# Fitting a nanobody to YqgF

How can one binding surface satisfy oily, polar and oppositely charged groups that lie side by side? That is the problem at this site on the pre-16S rRNA-processing nuclease YqgF from *Aquirhabdus parva*.

Target sequence: MVETVGHYLVGIDPGVKTGFATKKKGSKQLIRVKTTTIIQAIEWIKELLLNGCTVDLHIEDARKRTWFTGGREKAQGAGSIKRDCQIWEEWAKTQPGVTLHLIAPKNSMTKVKDGIFKKITGHEGRTSEHARDAAMLIFGRP

Starting nanobody: QVQLQESGGGLVQPGGSLRLSCAASGTIADIFLMGWYRQAPGKERELVASIFKTGVALYAESVEGRFTISRDNVKNTLYLQMNSLKPEDTAMYYCRDPFSDSWGQGTQVTVSS

Here is the predicted structure of the unmutated complex.
């Protein structure tokens, strides 16, 4: 692919409410920061691929959580989210224009709030926590 | 937030030509990727052609050699020149920035003998 076509980073926060964020490779500007469904997120990625773009897909992978507080793994609605991560991985492997990056969850309880998010990223518009979590997977990457 | 308006559709005989226009409400110079899509009745919407800010254009196999996409950053307009039209080109045609959340109303192209 010629360097003059689109190369994008996409961040995914899996779950019933799927966080979705996009930036162009080499840019600091976030293009799309939304909360959506897994199907809609896939359709947006497929549209980029259809246009001849490549996608570096960064997904927070609940299956990689190894953090313990006090020696005990914290239980979550884990089955559903882990299944979503498996679906993302299986789908991404079928897409020649997609490079998949599975990101271990952080054990920090601090989340970037909407006001701070706007200050750090310059992104205008209201965002949910899911959308911001997805954005933070890709923001600052080259 | 740039608004896009499609025009230039119509009824044409096989072998004929049409030029579709996509007028923008503001500057398109900074929009990295724009394209034309079409949807025939009972079919899925498909990409027809796209053009990058760099001038690189891509075409669906079914229209390559017959259609030409271009952009005019002075007039803030995207064009689709359609030559050698065939009945299978009959569809509603849409222009769009792929990062838009919505579709326009489109312009109808009908190729009928």
């Amino acid at each position: 692919m010629v360097e003059t076509v689109g190369h994008y980073l996409v961040g995914i926060d899996p779950g019933v409410k799927t966080g979705f964020a996009t930036k162009k490779k080499g840019s600091k500007q976030l293009i799309r920061v939304k909360t959506t469904t897994i199907i809609q997120a896939i359709e947006w990625i497929k549209e980029l691929l259809l246009n001849g773009c490549t996608v570096d897909l960064h997904i927070e992978d609940a299956r990689k959580r190894t953090w313990f507080t006090g020696g005990r793994e914290k239980a979550q609605g884990a089955g559903s989210i882990k299944r979503d991560c498996q679906i993302w991985e299986e789908w991404a492997k079928t897409q020649p224009g997609v490079t998949l990056h599975l990101i271990a969850p952080k054990n920090s309880m601090t989340k970037v709030k909407d006001g701070i998010f706007k200050k750090i990223t310059g992104h205008e518009g209201r965002t949910s926590e899911h959308a911001r979590d997805a954005a933070m997977l890709i923001f600052g990457r080259p | 937030q740039v608004q896009l308006q499609e025009s230039g559709g119509g009824l044409v005989q096989p072998g004929g030509s049409l030029r579709l226009s996509c007028a923008a409400s503001g500057t398109i110079a900074d929009i990295f990727l724009m394209g034309w899509y079409r949807q025939a009745p009972g079919k899925e919407r498909e990409l027809v052609a796209s053009i990058f800010k760099t001038g690189v254009a891509l075409y669906a196999e079914s229209v390559e050699g017959r259609f030409t996409i271009s952009r005019d950053n002075v007039k803030n307009t995207l064009y689709l020149q359609m030559n050698s039209l065939k009945p299978e080109d009959t569809a509603m045609y849409y222009c769009r920035d792929p990062f838009s959340d919505s579709w326009g109303q489109g312009t109808q192209v009908t190729v009928s003998s």

Numbering is sequential along each chain, not by an antibody scheme. All structures and binding effects here are computed, not measured.

The target's Tyr8, Ile31 and Leu48 offer nonpolar surface, Glu47 is negative, Arg32 and Lys34 are positive, and Asn51 can donate and accept hydrogen bonds. Each variant carries swaps in the nanobody and is compared with the working design, the best so far.

## Variant 1

CDR2's Thr54 hydrogen-bonds to the backbone of target Thr4, while Leu58 grazes target Asn51 and Gly52. Would dropping Thr54Ala with Leu58Phe from the panel mean missing a better binder?

Prediction: No; binding declines sharply, so the working design stays. The variant has no reliable placement on the target, leaving no new contacts to read. Alanine cannot form a side-chain hydrogen bond and phenylalanine may crowd its neighbors, but their effects cannot be separated.

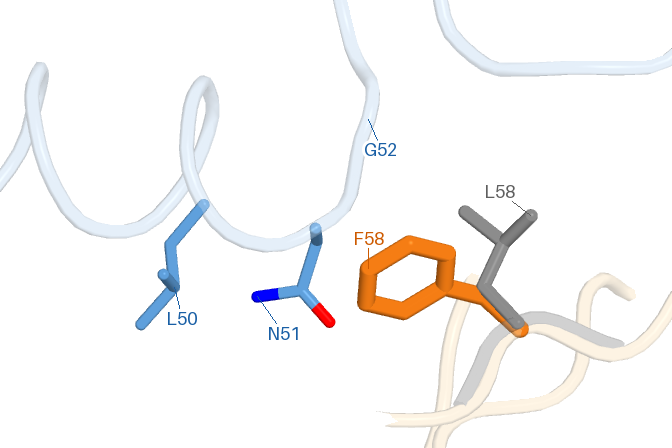
Leu58Phe overlaid on the earlier pose near target Leu50, Asn51 and Gly52, with the old side chain gray, the new orange and target residues blue. In every panel, a dashed line is a polar contact in that particular model; the text counts only contacts that most of the models share.

## Variant 2

Leu33 in CDR1 rests against target Asn51, to which CDR2's Ser50 hydrogen-bonds. True or false: Leu33Ser with Ser50Leu changes binding very little.

Prediction: False; binding deteriorates greatly, with no dependable pose. Exchanging these side chains preserves composition but probably misplaces both the hydroxyl and the nonpolar cover around the target's amide.

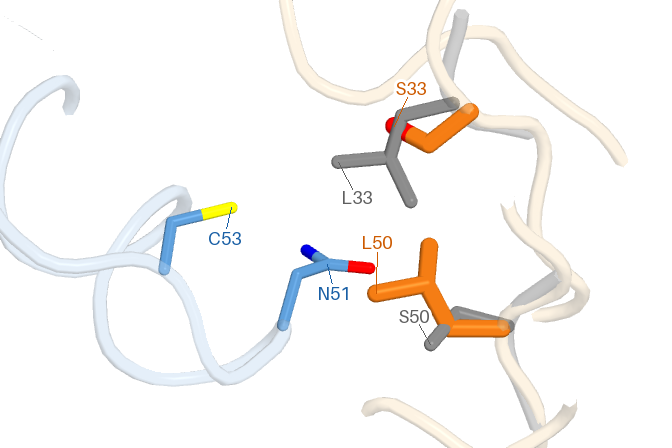
Leu33Ser and Ser50Leu overlaid on the earlier pose near target Asn51 and Cys53.

## Variant 3

CDR1's Phe32 contacts target Val5, Gly6 and Lys24. CDR3's Phe99 lies against target Tyr8, Thr22, Ile31 and Leu48, and its backbone hydrogen-bonds to target Arg32. Is the effect of Phe32Tyr with Phe99Tyr positive, negative or null?

Prediction: Strongly negative, and the placement becomes uncertain. Each swap adds a hydroxyl, which can be costly to bury without a partner.

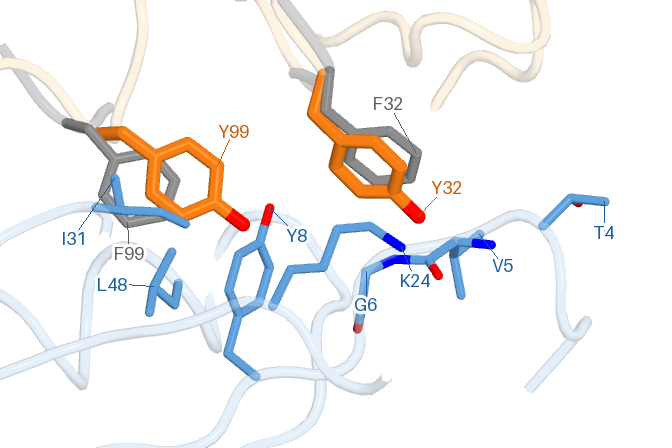
Phe32Tyr and Phe99Tyr overlaid on the earlier pose near target Val5, Tyr8, Lys24 and Ile31.

## Variant 4

In CDR3, Pro98 leans on target Glu47, and Phe99 covers the target's nonpolar patch around Ile31. Does Pro98Asn with Phe99Glu bind better or worse than the working design?

Prediction: Much worse, with no convincing complex. Losing proline may loosen the loop, and glutamate would put a charge against oily surface.

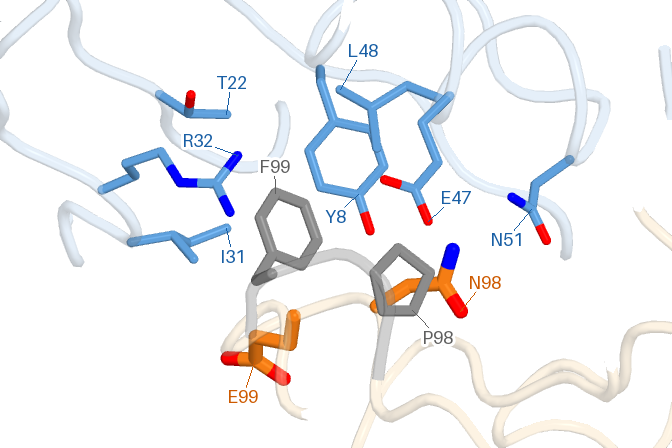
Pro98Asn and Phe99Glu overlaid on the earlier pose near target Tyr8, Ile31, Glu47 and Leu48.

## Variant 5

Phe32 meets target Val5, Gly6 and Lys24, while CDR3's Ser100 makes a backbone hydrogen bond to target Arg32. Determine whether Phe32Leu with Ser100Gln retains, exceeds or falls short of the working design's binding.

Prediction: It falls far short and finds no clear pose. Leucine lacks the ring's flat face. Glutamine could keep the backbone bond, though its length may be awkward.

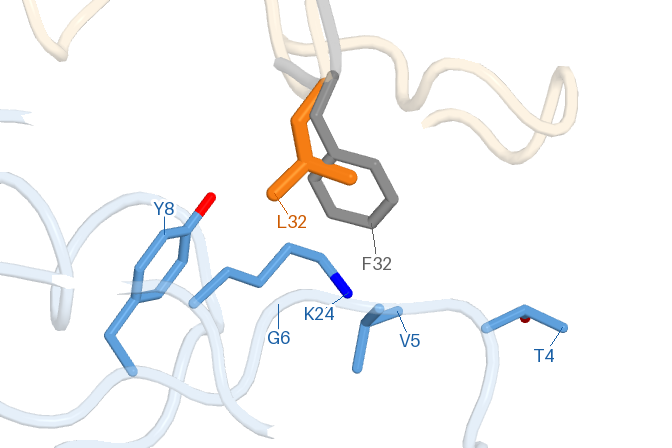
Phe32Leu overlaid on the earlier pose near target Val5, Gly6 and Lys24.

## Variant 6

CDR3's Arg96 forms a salt bridge with target Glu47, and Asp101 pairs with target Arg32 and Lys34. Would discarding Arg96Gln with Asp101His sacrifice a better binder?

Prediction: No; binding drops steeply and the pose is unresolved. Glutamine is neutral and histidine largely so, making lost charge pairing the likely cause.

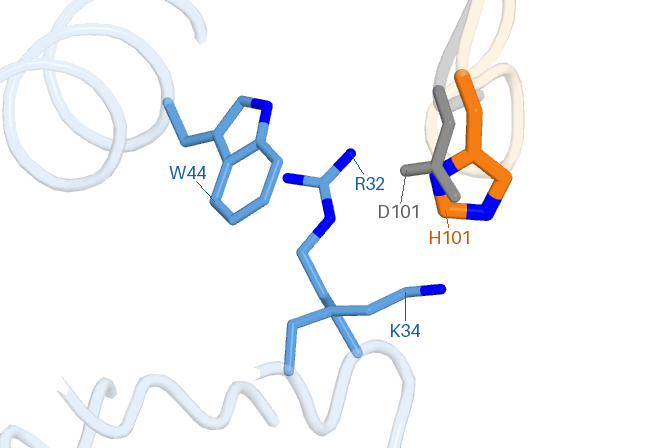
Asp101His overlaid on the earlier pose near target Arg32, Lys34 and Trp44.

## Variant 7

Leu58 brushes target Asn51 and Gly52, and Phe99 sits against target Tyr8, Ile31 and Leu48. True or false: Leu58Phe with Phe99Leu leaves binding about the same.

Prediction: False; binding is far weaker, with no trustworthy placement. Both positions stay hydrophobic, so shape may matter. Leu58Phe recurs from variant 1, which raises suspicion without isolating it.

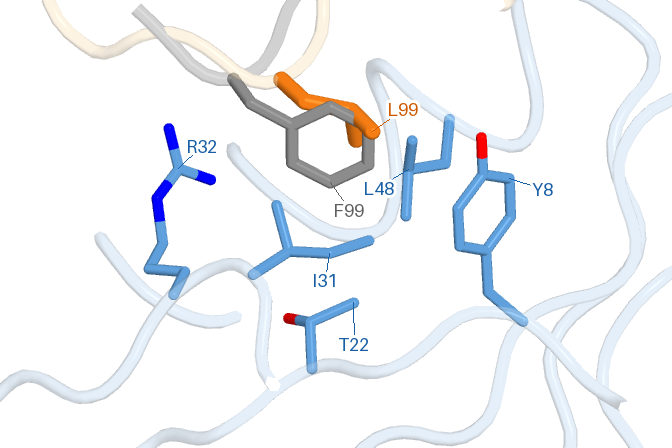
Phe99Leu overlaid on the earlier pose near target Tyr8, Ile31 and Leu48.

## Variant 8

Phe32 touches target Val5, Gly6 and Lys24, and Phe99 reaches target Tyr8, Thr22, Ile31 and Leu48. Is the effect of Phe32Tyr with Phe99Pro positive, negative or null?

Prediction: Strongly negative, without a credible pose. Tyrosine adds a hydroxyl, while proline shrinks the side chain and removes the backbone NH. This pair alone cannot show which matters.

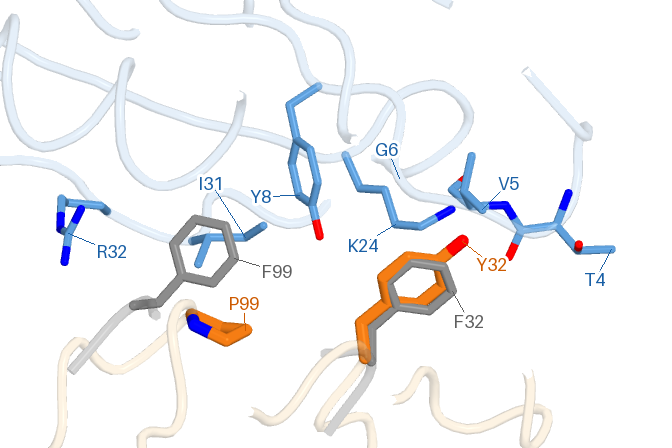
Phe32Tyr and Phe99Pro overlaid on the earlier pose near target Val5, Tyr8, Lys24 and Ile31.

## Variant 9

In CDR2, Ser50 hydrogen-bonds to target Asn51, and Phe52 contacts target Val5 and Cys53. Would Ser50Tyr with Phe52Pro bind better or worse?

Prediction: Far worse, and no placement is reliable. Tyrosine probably carries its hydroxyl too far out to replace serine's, and proline may distort CDR2.

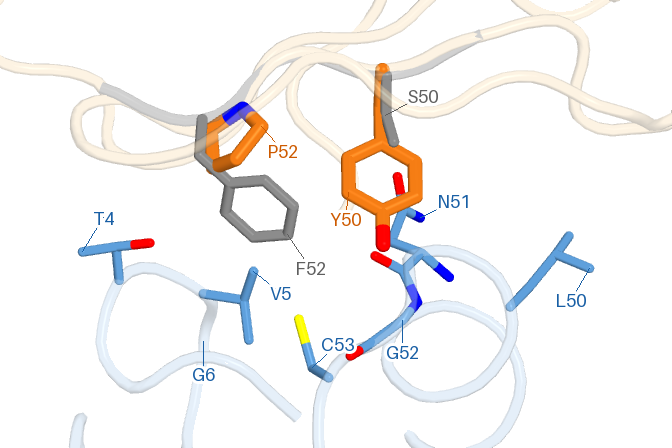
Ser50Tyr and Phe52Pro overlaid on the earlier pose near target Val5, Asn51 and Cys53.

## Variant 10

Ser50 bonds to target Asn51, and Arg96 pairs with target Glu47. Does Ser50Gly with Arg96Lys retain, exceed or fall short of the working design's binding?

Prediction: It falls well short, with an uncertain pose. Glycine removes the hydroxyl. Lysine keeps the charge but may not reproduce arginine's reach and bonding geometry.

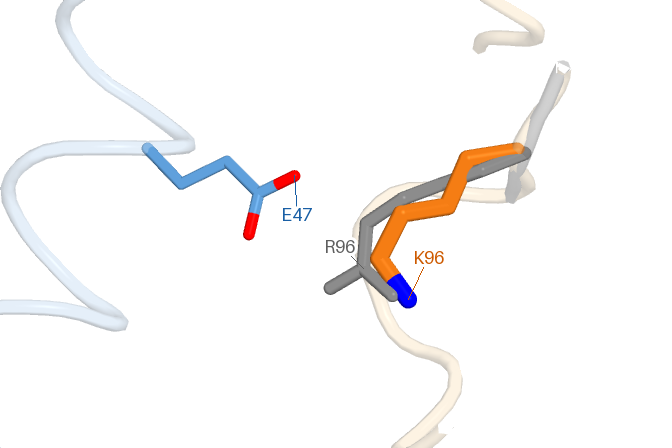
Arg96Lys overlaid on the earlier pose beside target Glu47.

## Variant 11

Arg96 bridges to target Glu47, while Phe99 covers target Tyr8, Ile31 and Leu48. Would leaving out Arg96Lys with Phe99Asn mean overlooking a better binder?

Prediction: No; binding declines greatly and no firm pose emerges. A polar amide seems ill suited to that oily patch, though lysine may also contribute.

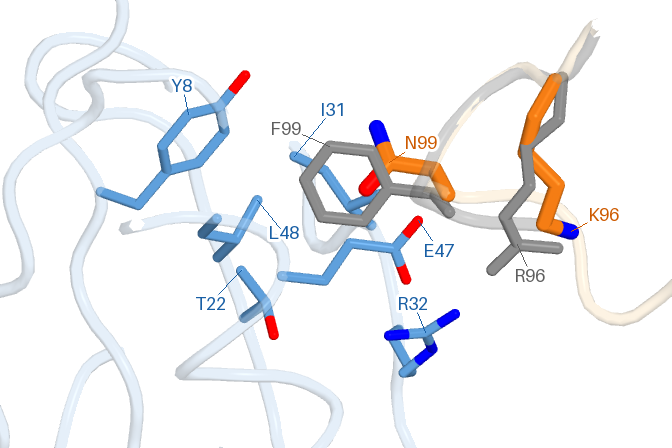
Arg96Lys and Phe99Asn overlaid on the earlier pose near target Tyr8, Ile31, Glu47 and Leu48.

## Variant 12

Arg96 and Pro98 both meet target Glu47, through charge and packing respectively. True or false: Arg96Gly with Pro98Arg makes little difference to binding.

Prediction: False; binding deteriorates sharply, and the placement is doubtful. The relocated arginine may miss the target's carboxylate, and both swaps probably make CDR3 floppier.

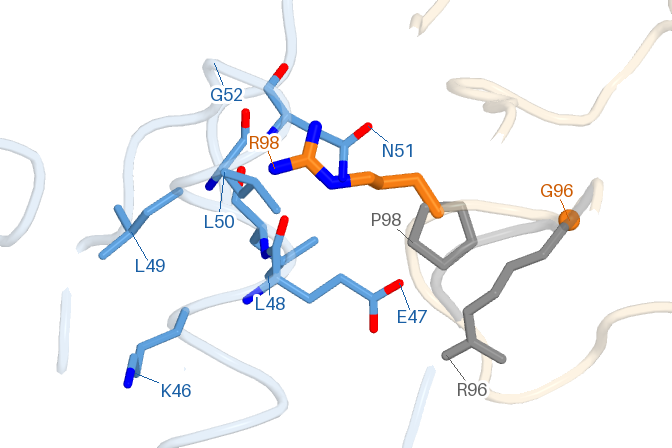
Arg96Gly and Pro98Arg overlaid on the earlier pose near target Glu47, Leu48 and Asn51.

## Variant 13

Phe52 rests on target Val5 and Cys53, and Ser100's backbone bonds to target Arg32. Is the effect of Phe52Trp with Ser100Asn positive, negative or null?

Prediction: Strongly negative, with no dependable pose. Tryptophan's rigid double ring may fit poorly, or asparagine may shift the CDR3 backbone.

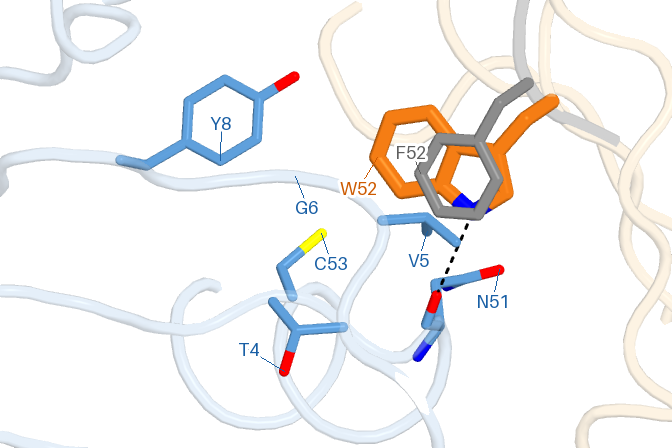
Phe52Trp near target Val5, Asn51 and Cys53.

## Variant 14

Thr54 hydrogen-bonds to the backbone of target Thr4, and Phe99 occupies the patch around target Ile31. Does Thr54Val with Phe99Gln bind better or worse?

Prediction: Much worse, without a convincing placement. Valine keeps threonine's shape but lacks its hydroxyl, while glutamine brings polarity to nonpolar surface. Either could be responsible.

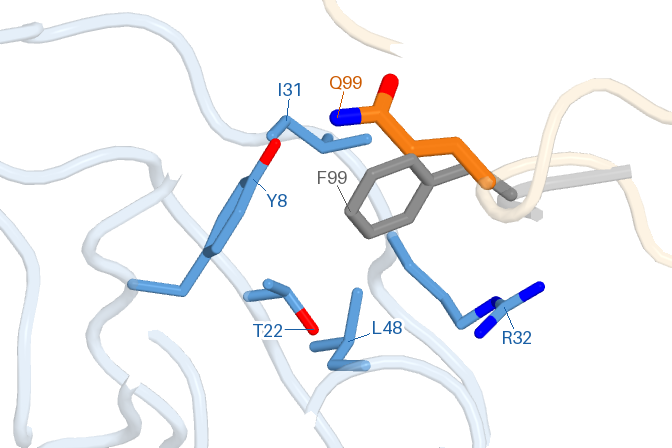
Phe99Gln overlaid on the earlier pose near target Tyr8, Ile31 and Leu48.

## Variant 15

Phe52 lies against target Val5 and Cys53, while Leu58 only skims target Asn51 and Gly52. Determine whether Phe52Arg with Leu58Ile retains, exceeds or falls short of the working design's binding.

Prediction: It exceeds it, and both swaps enter the working design. Arg52 hydrogen-bonds to the backbone of target Thr4 and Asn51, and Ile58 packs against that same Asn51. Arginine's long, flexible donor side chain plausibly suits exposed backbone carbonyls, and isoleucine's branching may bring it closer to the target. Neither swap can take the credit alone.

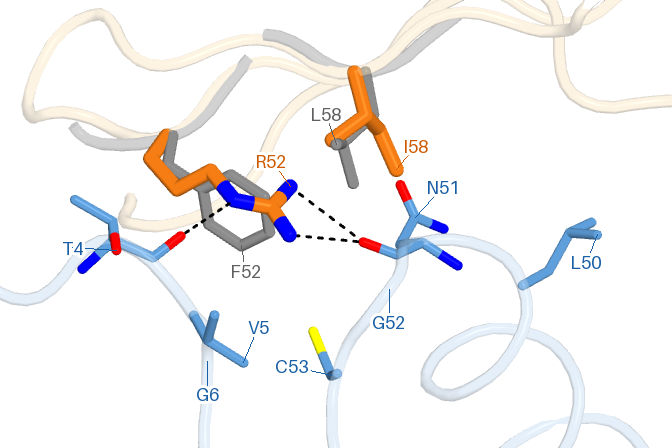
Phe52Arg and Leu58Ile near target Thr4, Val5, Asn51 and Cys53.

## Variant 16

Arg52 now bonds to the backbone of target Thr4 and Asn51, and Phe99 still covers target Tyr8, Ile31 and Leu48. Would dropping Arg52Leu with Phe99Thr mean missing a better binder?

Prediction: No; binding falls steeply and the pose is unreliable, so variant 15 remains the working design. Leucine cannot supply arginine's hydrogen bonds, and threonine's hydroxyl may suit the nonpolar patch poorly.

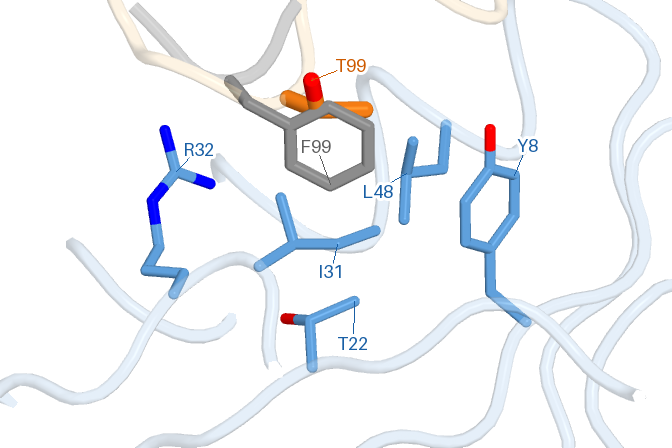
Phe99Thr overlaid on the earlier pose near target Tyr8, Ile31 and Leu48.

## Variant 17

CDR2's Val56 contacts target Thr4. Phe99 touches target Tyr8, Thr22, Ile31 and Leu48, with a backbone bond to target Arg32. True or false: Val56Tyr with Phe99Pro changes binding very little.

Prediction: False; binding improves, and both swaps are kept. Pro99 still packs against target Tyr8, Ile31 and Leu48, but loses the Thr22 contact and the backbone bond. Its neighbor Pro98 gains contact with target Asn51, while Tyr56 has no lasting target contact.

The contacts alone do not explain the gain, though consecutive prolines may stiffen CDR3 in a useful shape. Phe99Pro also appears in variant 8, so that predicted loss may reflect Phe32Tyr or the earlier CDR2 sequence.

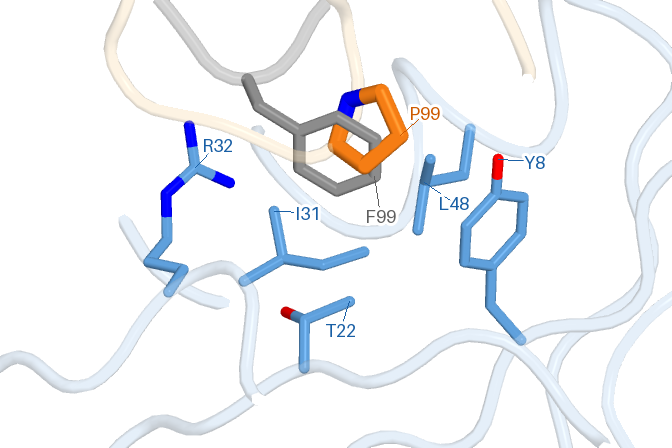
Phe99Pro near target Tyr8, Thr22, Ile31, Arg32 and Leu48.

## The resulting design

Variant 17 is the best overall, carrying Phe52Arg, Val56Tyr, Leu58Ile and Phe99Pro. It is predicted to bind far better than the starting nanobody, with moderate confidence in the interface.

Final sequence: QVQLQESGGGLVQPGGSLRLSCAASGTIADIFLMGWYRQAPGKERELVASIRKTGYAIYAESVEGRFTISRDNVKNTLYLQMNSLKPEDTAMYYCRDPPSDSWGQGTQVTVSS

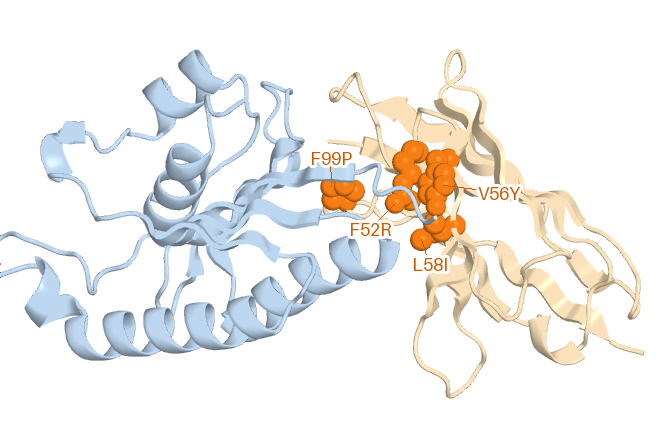
The final complex, with the target pale blue, the nanobody pale orange and side chains that differ from the start as orange spheres.

## What this target wants

The predictions favor surrounding target Asn51. The binder's Tyr37 and Ser50 hydrogen-bond to it, and Leu33, Leu47, Ile58 and Pro98 pack against it. Arg52 bonds to its backbone, although the bond to target Thr4 is absent from the final model. The framework residues Tyr37 and Leu47 are never varied.

They also favor complementary charges: binder Arg96 for target Glu47, despite the like-charged target Arg32 nearby, and binder Asp101 for target Arg32 and Lys34. Binder Ser100 adds a backbone bond to that arginine.

Nonpolar contact comes from binder Phe32, against target Gly6 and Lys24, and from position 99, against target Tyr8, Ile31 and Leu48. Compact proline can serve at 99, so an aromatic ring is not essential.

The predictions argue against polar or charged side chains at binder position 99, extra bulk at 50 or 58, replacing Phe32 or Pro98, and disturbing the salt bridges. Because every swap comes paired with another, these cautions are inferences from combinations.